# A minibinder against a Helicobacter pyruvyl transferase family protein

The binder covers a largely hydrophobic, mostly helical surface on a polysaccharide pyruvyl transferase family protein from an uncultured Helicobacter species. The target sequence may represent a single domain, and the binder is a three-helix miniprotein of 65 residues. All structures, and all judgements of whether binding rises, falls or holds, are computed rather than measured.

Target sequence: MDYKSSGYGRLLESMPSKRYKVGIIPHIDELTHPTFPTIAGAIGGSVLISPSDEPMHVLEMIASCESILSSAMHGLIIADGMGIPNKRILVCGSMYAQNRKFEDYYSVYGISPKILDVRGKDLSSYDWAEVAESITRDYAIPSDKVRSIKQELLECFPF

Starting binder: MSLIEFLATMLLFIKNKKLRKELKSIIKEIKKEGGGKKPSKKLIKRIEKFIKKFNKEAKKVWRDD

Folding the sequences together gives this model.
Amino acid sequence: MDYKSSGYGRLLESMPSKRYKVGIIPHIDELTHPTFPTIAGAIGGSVLISPSDEPMHVLEMIASCESILSSAMHGLIIADGMGIPNKRILVCGSMYAQNRKFEDYYSVYGISPKILDVRGKDLSSYDWAEVAESITRDYAIPSDKVRSIKQELLECFPF
Amino acid sequence: MSLIEFLATMLLFIKNKKLRKELKSIIKEIKKEGGGKKPSKKLIKRIEKFIKKFNKEAKKVWRDD
Repeated sequence: MDYKSSGYGRLLESMPSKRYKVGIIPHIDELTHPTFPTIAGAIGGSVLISPSDEPMHVLEMIASCESILSSAMHGLIIADGMGIPNKRILVCGSMYAQNRKFEDYYSVYGISPKILDVRGKDLSSYDWAEVAESITRDYAIPSDKVRSIKQELLECFPF
Repeated sequence: MSLIEFLATMLLFIKNKKLRKELKSIIKEIKKEGGGKKPSKKLIKRIEKFIKKFNKEAKKVWRDD
């Protein structure tokens, strides 16, 4: 039996339970950036989720997280679609140069979420337990907007 | 999160019109069968075949991000 079929079989029998406090997602161009494993080591109950893994596995891992910290825009969009609190992390200038596409995404819902900008910062100076709690706390954007995103995914895609 | 909700998030990875149409059709069939808690063997096979196509196609989305 295919390894992917085994993972799907588990999903059919039960949806993924929450196993991780924070899923941490680098951008595909940041897979070797040392900030991500450093943060994962500092946040108890976290997991590093590679966008280069099998797509179904990435979705299952995200679904297993209570919250998401992502440099990749699709990590934020997927988490929103799953109703999972999430926050953008900014680790390098090349991702800062892409700010416009993030702003365009959030403008659809009329929000401007907080960003964790760690560029040039000493990572040991952070209270990472507090940072982890802040993801859910700062995501307390009106629940009608979260429900609207989930409803758009479920009810009507004109595509 | 329900099975239907999980499957619907896969639409975020798919630009291909044929694959999107197939996924939407699968979701409709799950709804007809009672929300997907215990899908038929036929539906399970259909979903498994779709996931193979999804994994192949969806790898591109992270490159386009």

Each round makes substitutions in the template, the best binder so far, and is compared with it.

## Round 1: Phe6→Val and Arg63→Gly

In this model, Phe6→Val with Arg63→Gly appears to leave the binder worse at binding the target. Phe6, in helix 1, lies against target Leu11, Met15, Met56, Leu59, Glu60, Ala63 and Met82, whereas valine reaches only Leu11 and Met15. In helix 3, Gly63 gives up the arginine's contact with target Ile28, and the binder shifts. Either substitution could be responsible, and neither is kept.

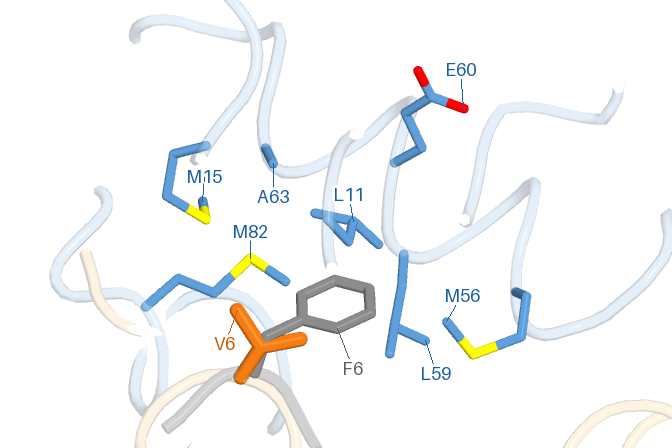
Phe6→Val beside target Leu11, Met15, Met56, Leu59 and Met82, with the old side chain gray, the new one orange and target residues blue. In every panel, a dashed line is a polar contact in that particular model; the description keeps to bonds found in a majority of the models.

## Round 2: Phe6→Val

Phe6→Val alone is predicted to bind worse than the template. The binder moves again, and this time valine touches only target Met82. This substitution suffices for a loss, probably because a short branched side chain cannot span the methionine- and leucine-rich pocket that the ring fills.

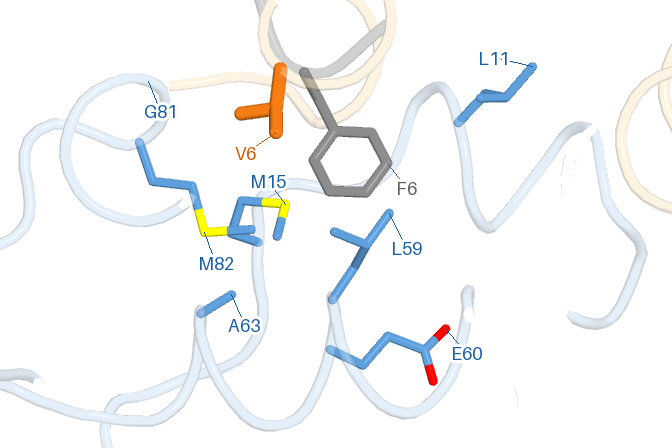
Phe6→Val with target Leu11, Met15, Leu59 and Met82.

## Round 3: Trp62→Tyr

With Trp62→Tyr, interaction with the target is predicted to be disfavoured. Near the end of helix 3, the tryptophan contacts target Pro51, Val58, His74 and Ile78. Tyrosine retains His74 and picks up Pro55 but loses the others. Its polar hydroxyl may be a poor match for these mostly apolar neighbours. Trp62 stays.

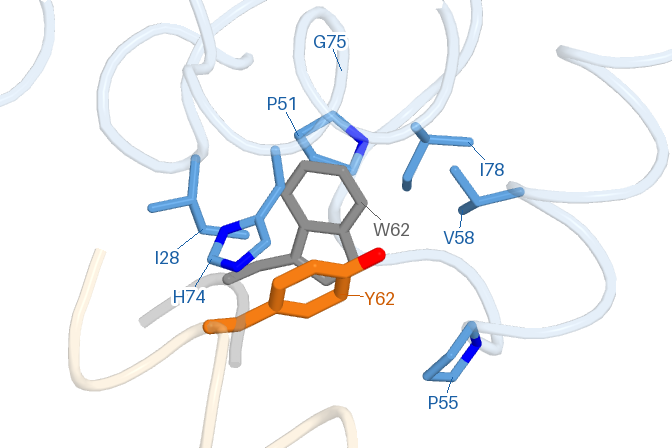
Trp62→Tyr among target Pro51, Pro55, Val58, His74 and Ile78.

## Round 4: Lys52→Pro

In the model, Lys52→Pro appears to make the design a better binder. Neither side chain at this helix 3 position touches the target consistently, but the binder settles differently. Its Ile44 meets target Glu13, Ile47 moves from target Tyr8 to Leu12, and Glu48 hydrogen-bonds to the backbone of target Gly9. Proline often bends a helix, which may bring this stretch into a better fit. The variant becomes the template.

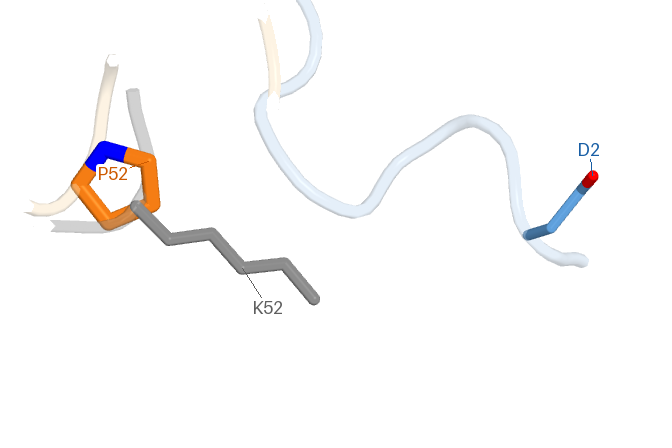
Lys52→Pro, with target Asp2 drawn.

## Round 5: Leu12→Ile and Asp65→Asn

Against the template, Leu12→Ile with Asp65→Asn is computed to bind better. In helix 1, Ile12 keeps the leucine's contact with target Leu153 and adds Ile77 and Ile78, suggesting that its branching suits this aliphatic patch. At the binder's C-terminus, Asp65 only grazes target Lys101, and the neutral asparagine lightly brushes His27, His74 and Lys101. Both are carried forward, with their separate contributions unknown.

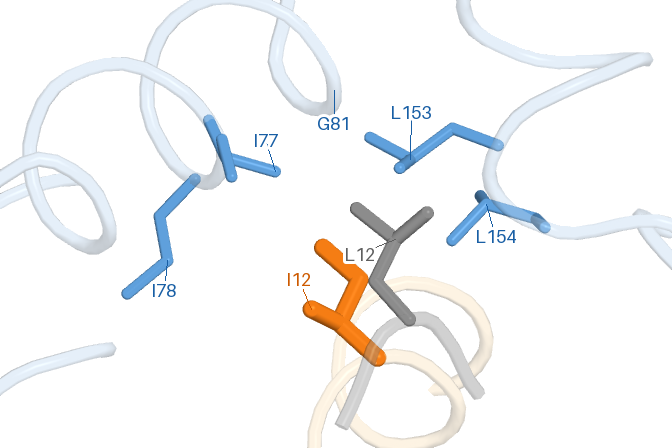
Leu12→Ile near target Ile77, Ile78, Leu153 and Leu154.

## Round 6: Ile27→Leu and Arg63→Lys

Under Ile27→Leu and Arg63→Lys, the modelled interaction is favoured. Ile27, in helix 2, has no stable target contact, while leucine reaches target Phe157. Lys63 drops the arginine's faint contacts with target Ile28 and Ser52. Binder Ile4 also gains target Phe157, and Glu5 and Ala8 gain Phe159. Better cover of the target's aromatic tail is a plausible explanation, although neither substitution is tested alone. Both enter the template.

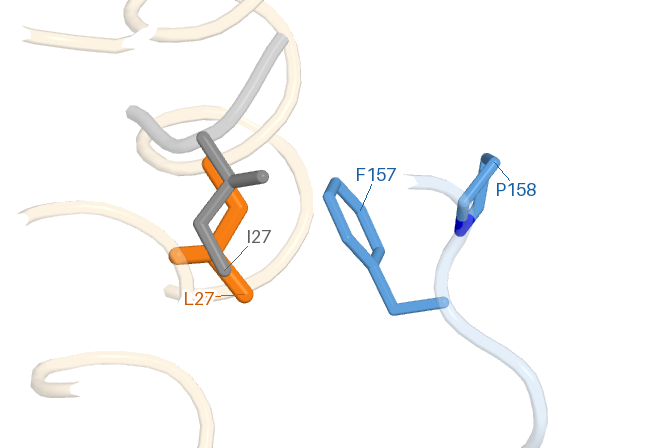
Ile27→Leu next to target Phe157 and Pro158.

## Round 7: Thr9→Ile and Val61→Ser

Thr9→Ile with Val61→Ser appears, in this model, to leave binding about the same. Position 9, in helix 1, keeps target Met82 and trades Leu154 for Leu59 and Gly81. Position 61 only skims target His74 with either side chain. Binder Arg20 and Lys24 lose their salt bridges to target Glu155, so gains and losses may cancel. The template is unchanged.

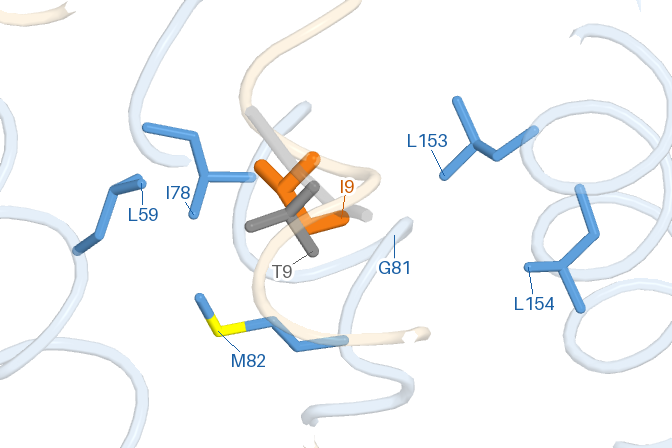
Thr9→Ile with target Leu59, Gly81, Met82 and Leu154.

## Round 8: Phe6→Leu

Relative to the template, Phe6→Leu has worse predicted binding. Of the phenylalanine's partners, leucine retains only target Met15, and a new salt bridge from binder Glu5 to target Lys150 does not make up the difference. Like valine, leucine is hydrophobic, so the pocket seems to need the ring's size and flat shape too. Phe6 stays.

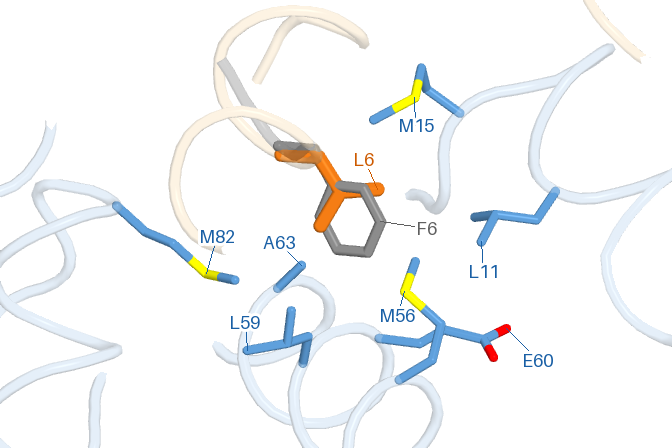
Phe6→Leu amid target Leu11, Met15, Met56, Leu59 and Met82.

## Round 9: Thr9→Ile and Trp62→Phe

With Thr9→Ile and Trp62→Phe, the interaction is expected to be essentially unaffected. Ile9 makes the same exchange of partners as before. Phe62 preserves the tryptophan's contacts with target Pro55, Val58 and His74 but misses Ile78. A smaller apolar ring therefore seems tolerable, at least alongside Ile9. Neither substitution is adopted.

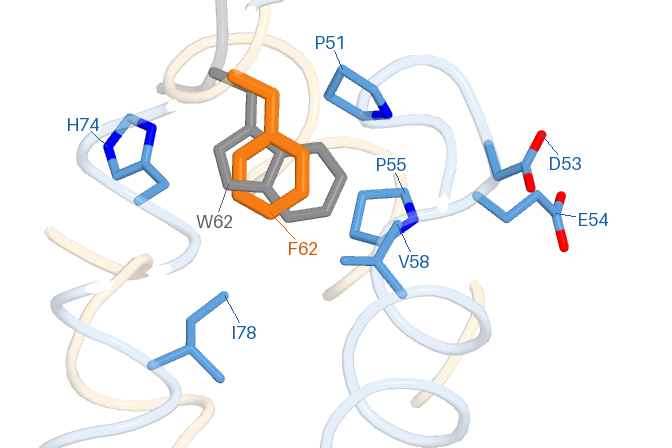
Trp62→Phe beside target Pro55, Val58, His74 and Ile78.

## Round 10: Ile44→Ala and Trp62→Phe

In this model, Ile44→Ala with Trp62→Phe appears to weaken binding. Ile44, early in helix 3, rests on target Leu12 and Glu13, whereas alanine only just reaches Leu12. Phe62 now holds only target Pro55. Packing thins at both ends of the helix, so this round cannot assign the loss to either. The template stands.

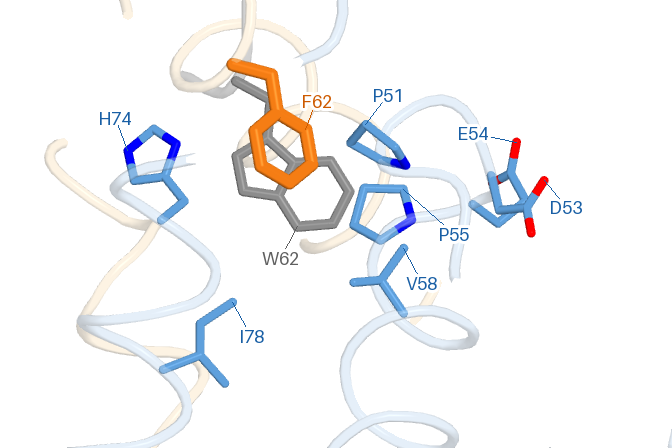
Trp62→Phe with target Pro55, Val58, His74 and Ile78.

## Round 11: Lys24→Arg and Phe54→Pro

Compared with the template, Lys24→Arg with Phe54→Pro is predicted to bind far worse. The variant cannot be placed reliably on the target, so its contacts are unknown. In the template, Lys24 pairs with target Glu155, and Phe54 covers target Pro55, Met56 and Leu59. Arginine preserves the charge, while proline removes a ring and may distort helix 3 close to Pro52. That makes proline the likelier, though unproven, cause. Both are discarded.

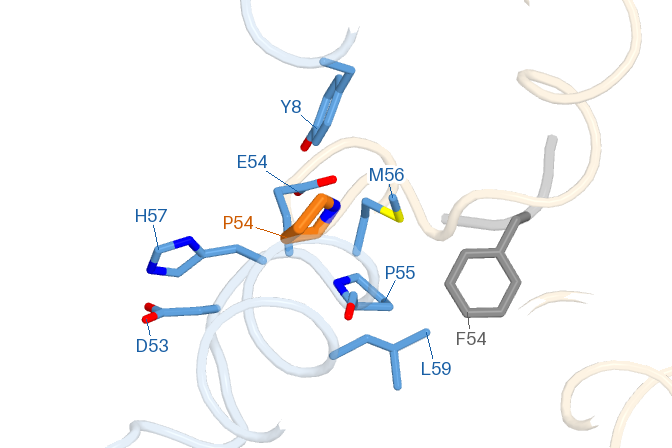
Phe54→Pro, laid onto the template's pose, near target Pro55, Met56 and Leu59.

## Round 12: Met1→Leu and Leu27→Tyr

Under Met1→Leu and Leu27→Tyr, the computed interaction is strongly disfavoured. At the binder's N-terminus, Leu1 keeps target Met82 but loses Ala63. Tyr27 contacts target Leu154 instead of Phe157, and binder Ile4, Glu5 and Ala8 lose their hold on target Phe157 and Phe159. The bulkier, more polar tyrosine may unsettle that tail, but Leu1 could also contribute. Neither is kept.

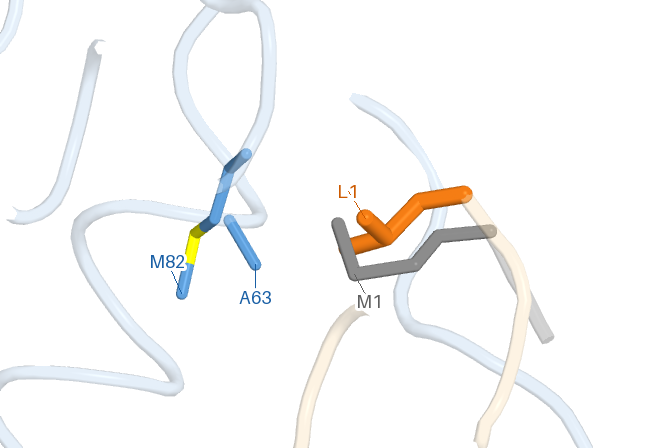
Met1→Leu beside target Ala63 and Met82.

## Round 13: Ile44→Ala

In the model, Ile44→Ala alone appears to leave the design a poorer binder. Alanine again loses target Glu13 and scarcely meets Leu12, probably because a methyl group is too short to cover this edge of the site. This substitution could therefore account for the loss in round 10. Ile44 stays.

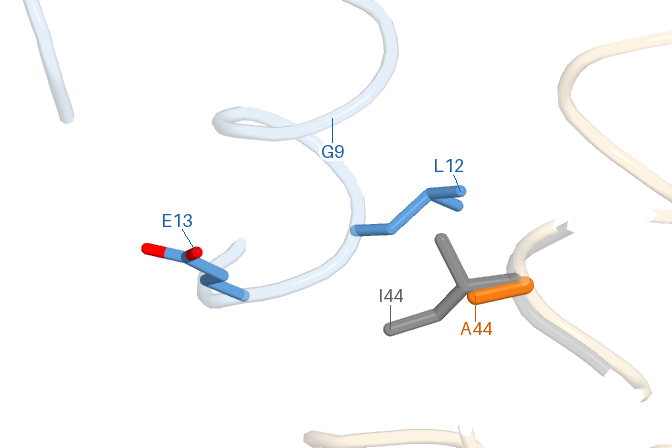
Ile44→Ala near target Gly9, Leu12 and Glu13.

## Round 14: Lys37→Glu and Ile51→Leu

Set against the template, Lys37→Glu with Ile51→Leu has far worse predicted binding. Lys37, in a loop, brushes target Glu13, whereas glutamate makes no lasting contact and may be repelled. In helix 3, Leu51 touches target Tyr8 and Met56 just as isoleucine does. Some helix 1 contacts with target Leu154 and Phe159 disappear, but these also go in round 9, so the contacts do not explain a drop this large. The pair is dropped.

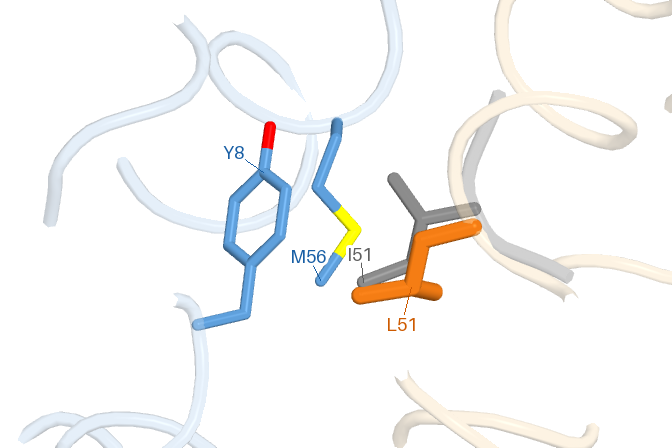
Ile51→Leu with target Tyr8 and Met56.

## Round 15: Arg20→Phe and Asn65→Arg

With Arg20→Phe and Asn65→Arg, interaction with the target is modelled as disfavoured. In helix 2, Phe20 exchanges a salt bridge to target Glu155 for a glancing contact with Phe157. Arg65 leans on target His74, bringing positive charge to a region that includes Lys101. Either could matter, although round 7 loses the same salt bridge without a net cost. The template is retained.

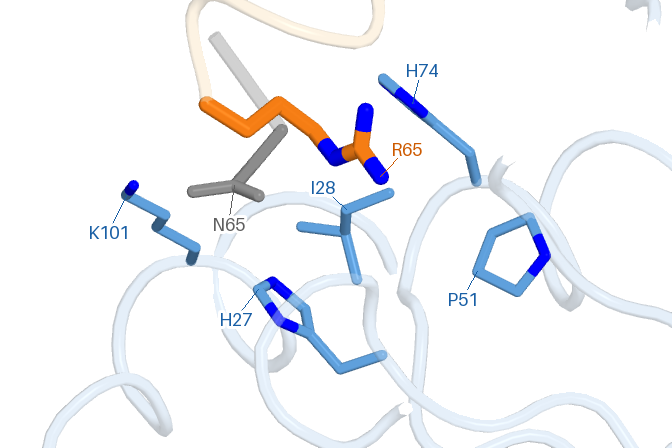
Asn65→Arg among target His27, His74 and Lys101.

## Round 16: Ile12→Met and Leu27→His

In this model, Ile12→Met with Leu27→His appears to leave the binder far worse at binding, with no dependable bound arrangement. In the template, Ile12 contacts target Ile77, Leu153 and Leu154, and Leu27 contacts Phe157. A long, flexible methionine and a polar histidine may fit this hydrophobic region poorly, but their effects cannot be separated. Neither is adopted.

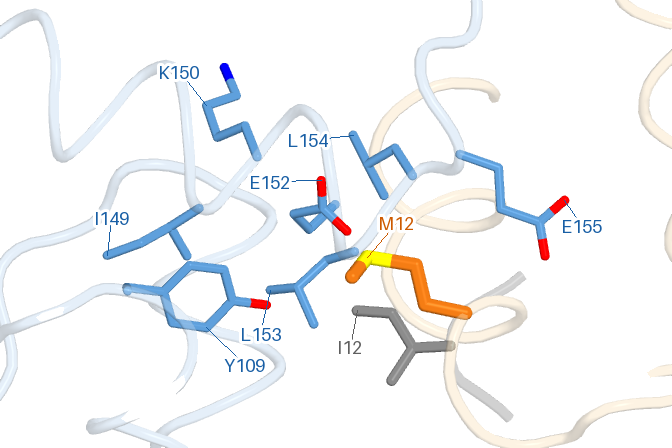
Ile12→Met, laid onto the template's pose, near target Lys150, Leu153 and Leu154.

## The resulting design and what the target favours

The best design is the template from round 6, carrying Leu12→Ile, Ile27→Leu, Lys52→Pro, Arg63→Lys and Asp65→Asn. It is predicted to bind far better than the starting binder, and its interface is modelled with confidence.

Final binder: MSLIEFLATMLIFIKNKKLRKELKSILKEIKKEGGGKKPSKKLIKRIEKFIPKFNKEAKKVWKDN

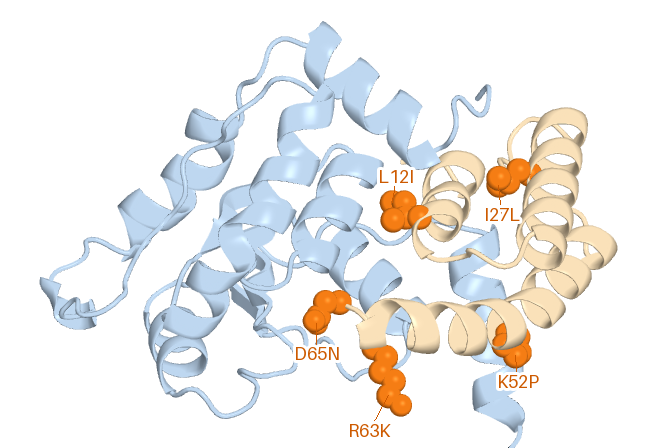
The final complex, with the target pale blue, the binder pale orange and side chains that differ from the start as orange spheres.

The predictions favour broad hydrophobic contact. Single substitutions support an aromatic ring at binder position 6, among target Leu11, Met15, Leu59 and Met82, and a substantial aliphatic side chain at 44, over target Leu12 and Glu13. Position 62, by target Val58 and His74, favours tryptophan, with phenylalanine tolerated alongside Ile9. Proline at 52 seems to help indirectly, by repositioning helix 3.

On evidence from paired substitutions, the predictions also favour Ile12 against target Ile77, Leu153 and Leu154, Leu27 against target Phe157, and Phe54 over target Pro55, Met56 and Leu59. Positions 9 and 61 look more permissive.

They argue against valine or leucine at 6, alanine at 44 and tyrosine at 62. Proline at 54, tyrosine or histidine at 27, methionine at 12 and glutamate at 37 also call for caution, as each appears only in a pair with a large predicted loss.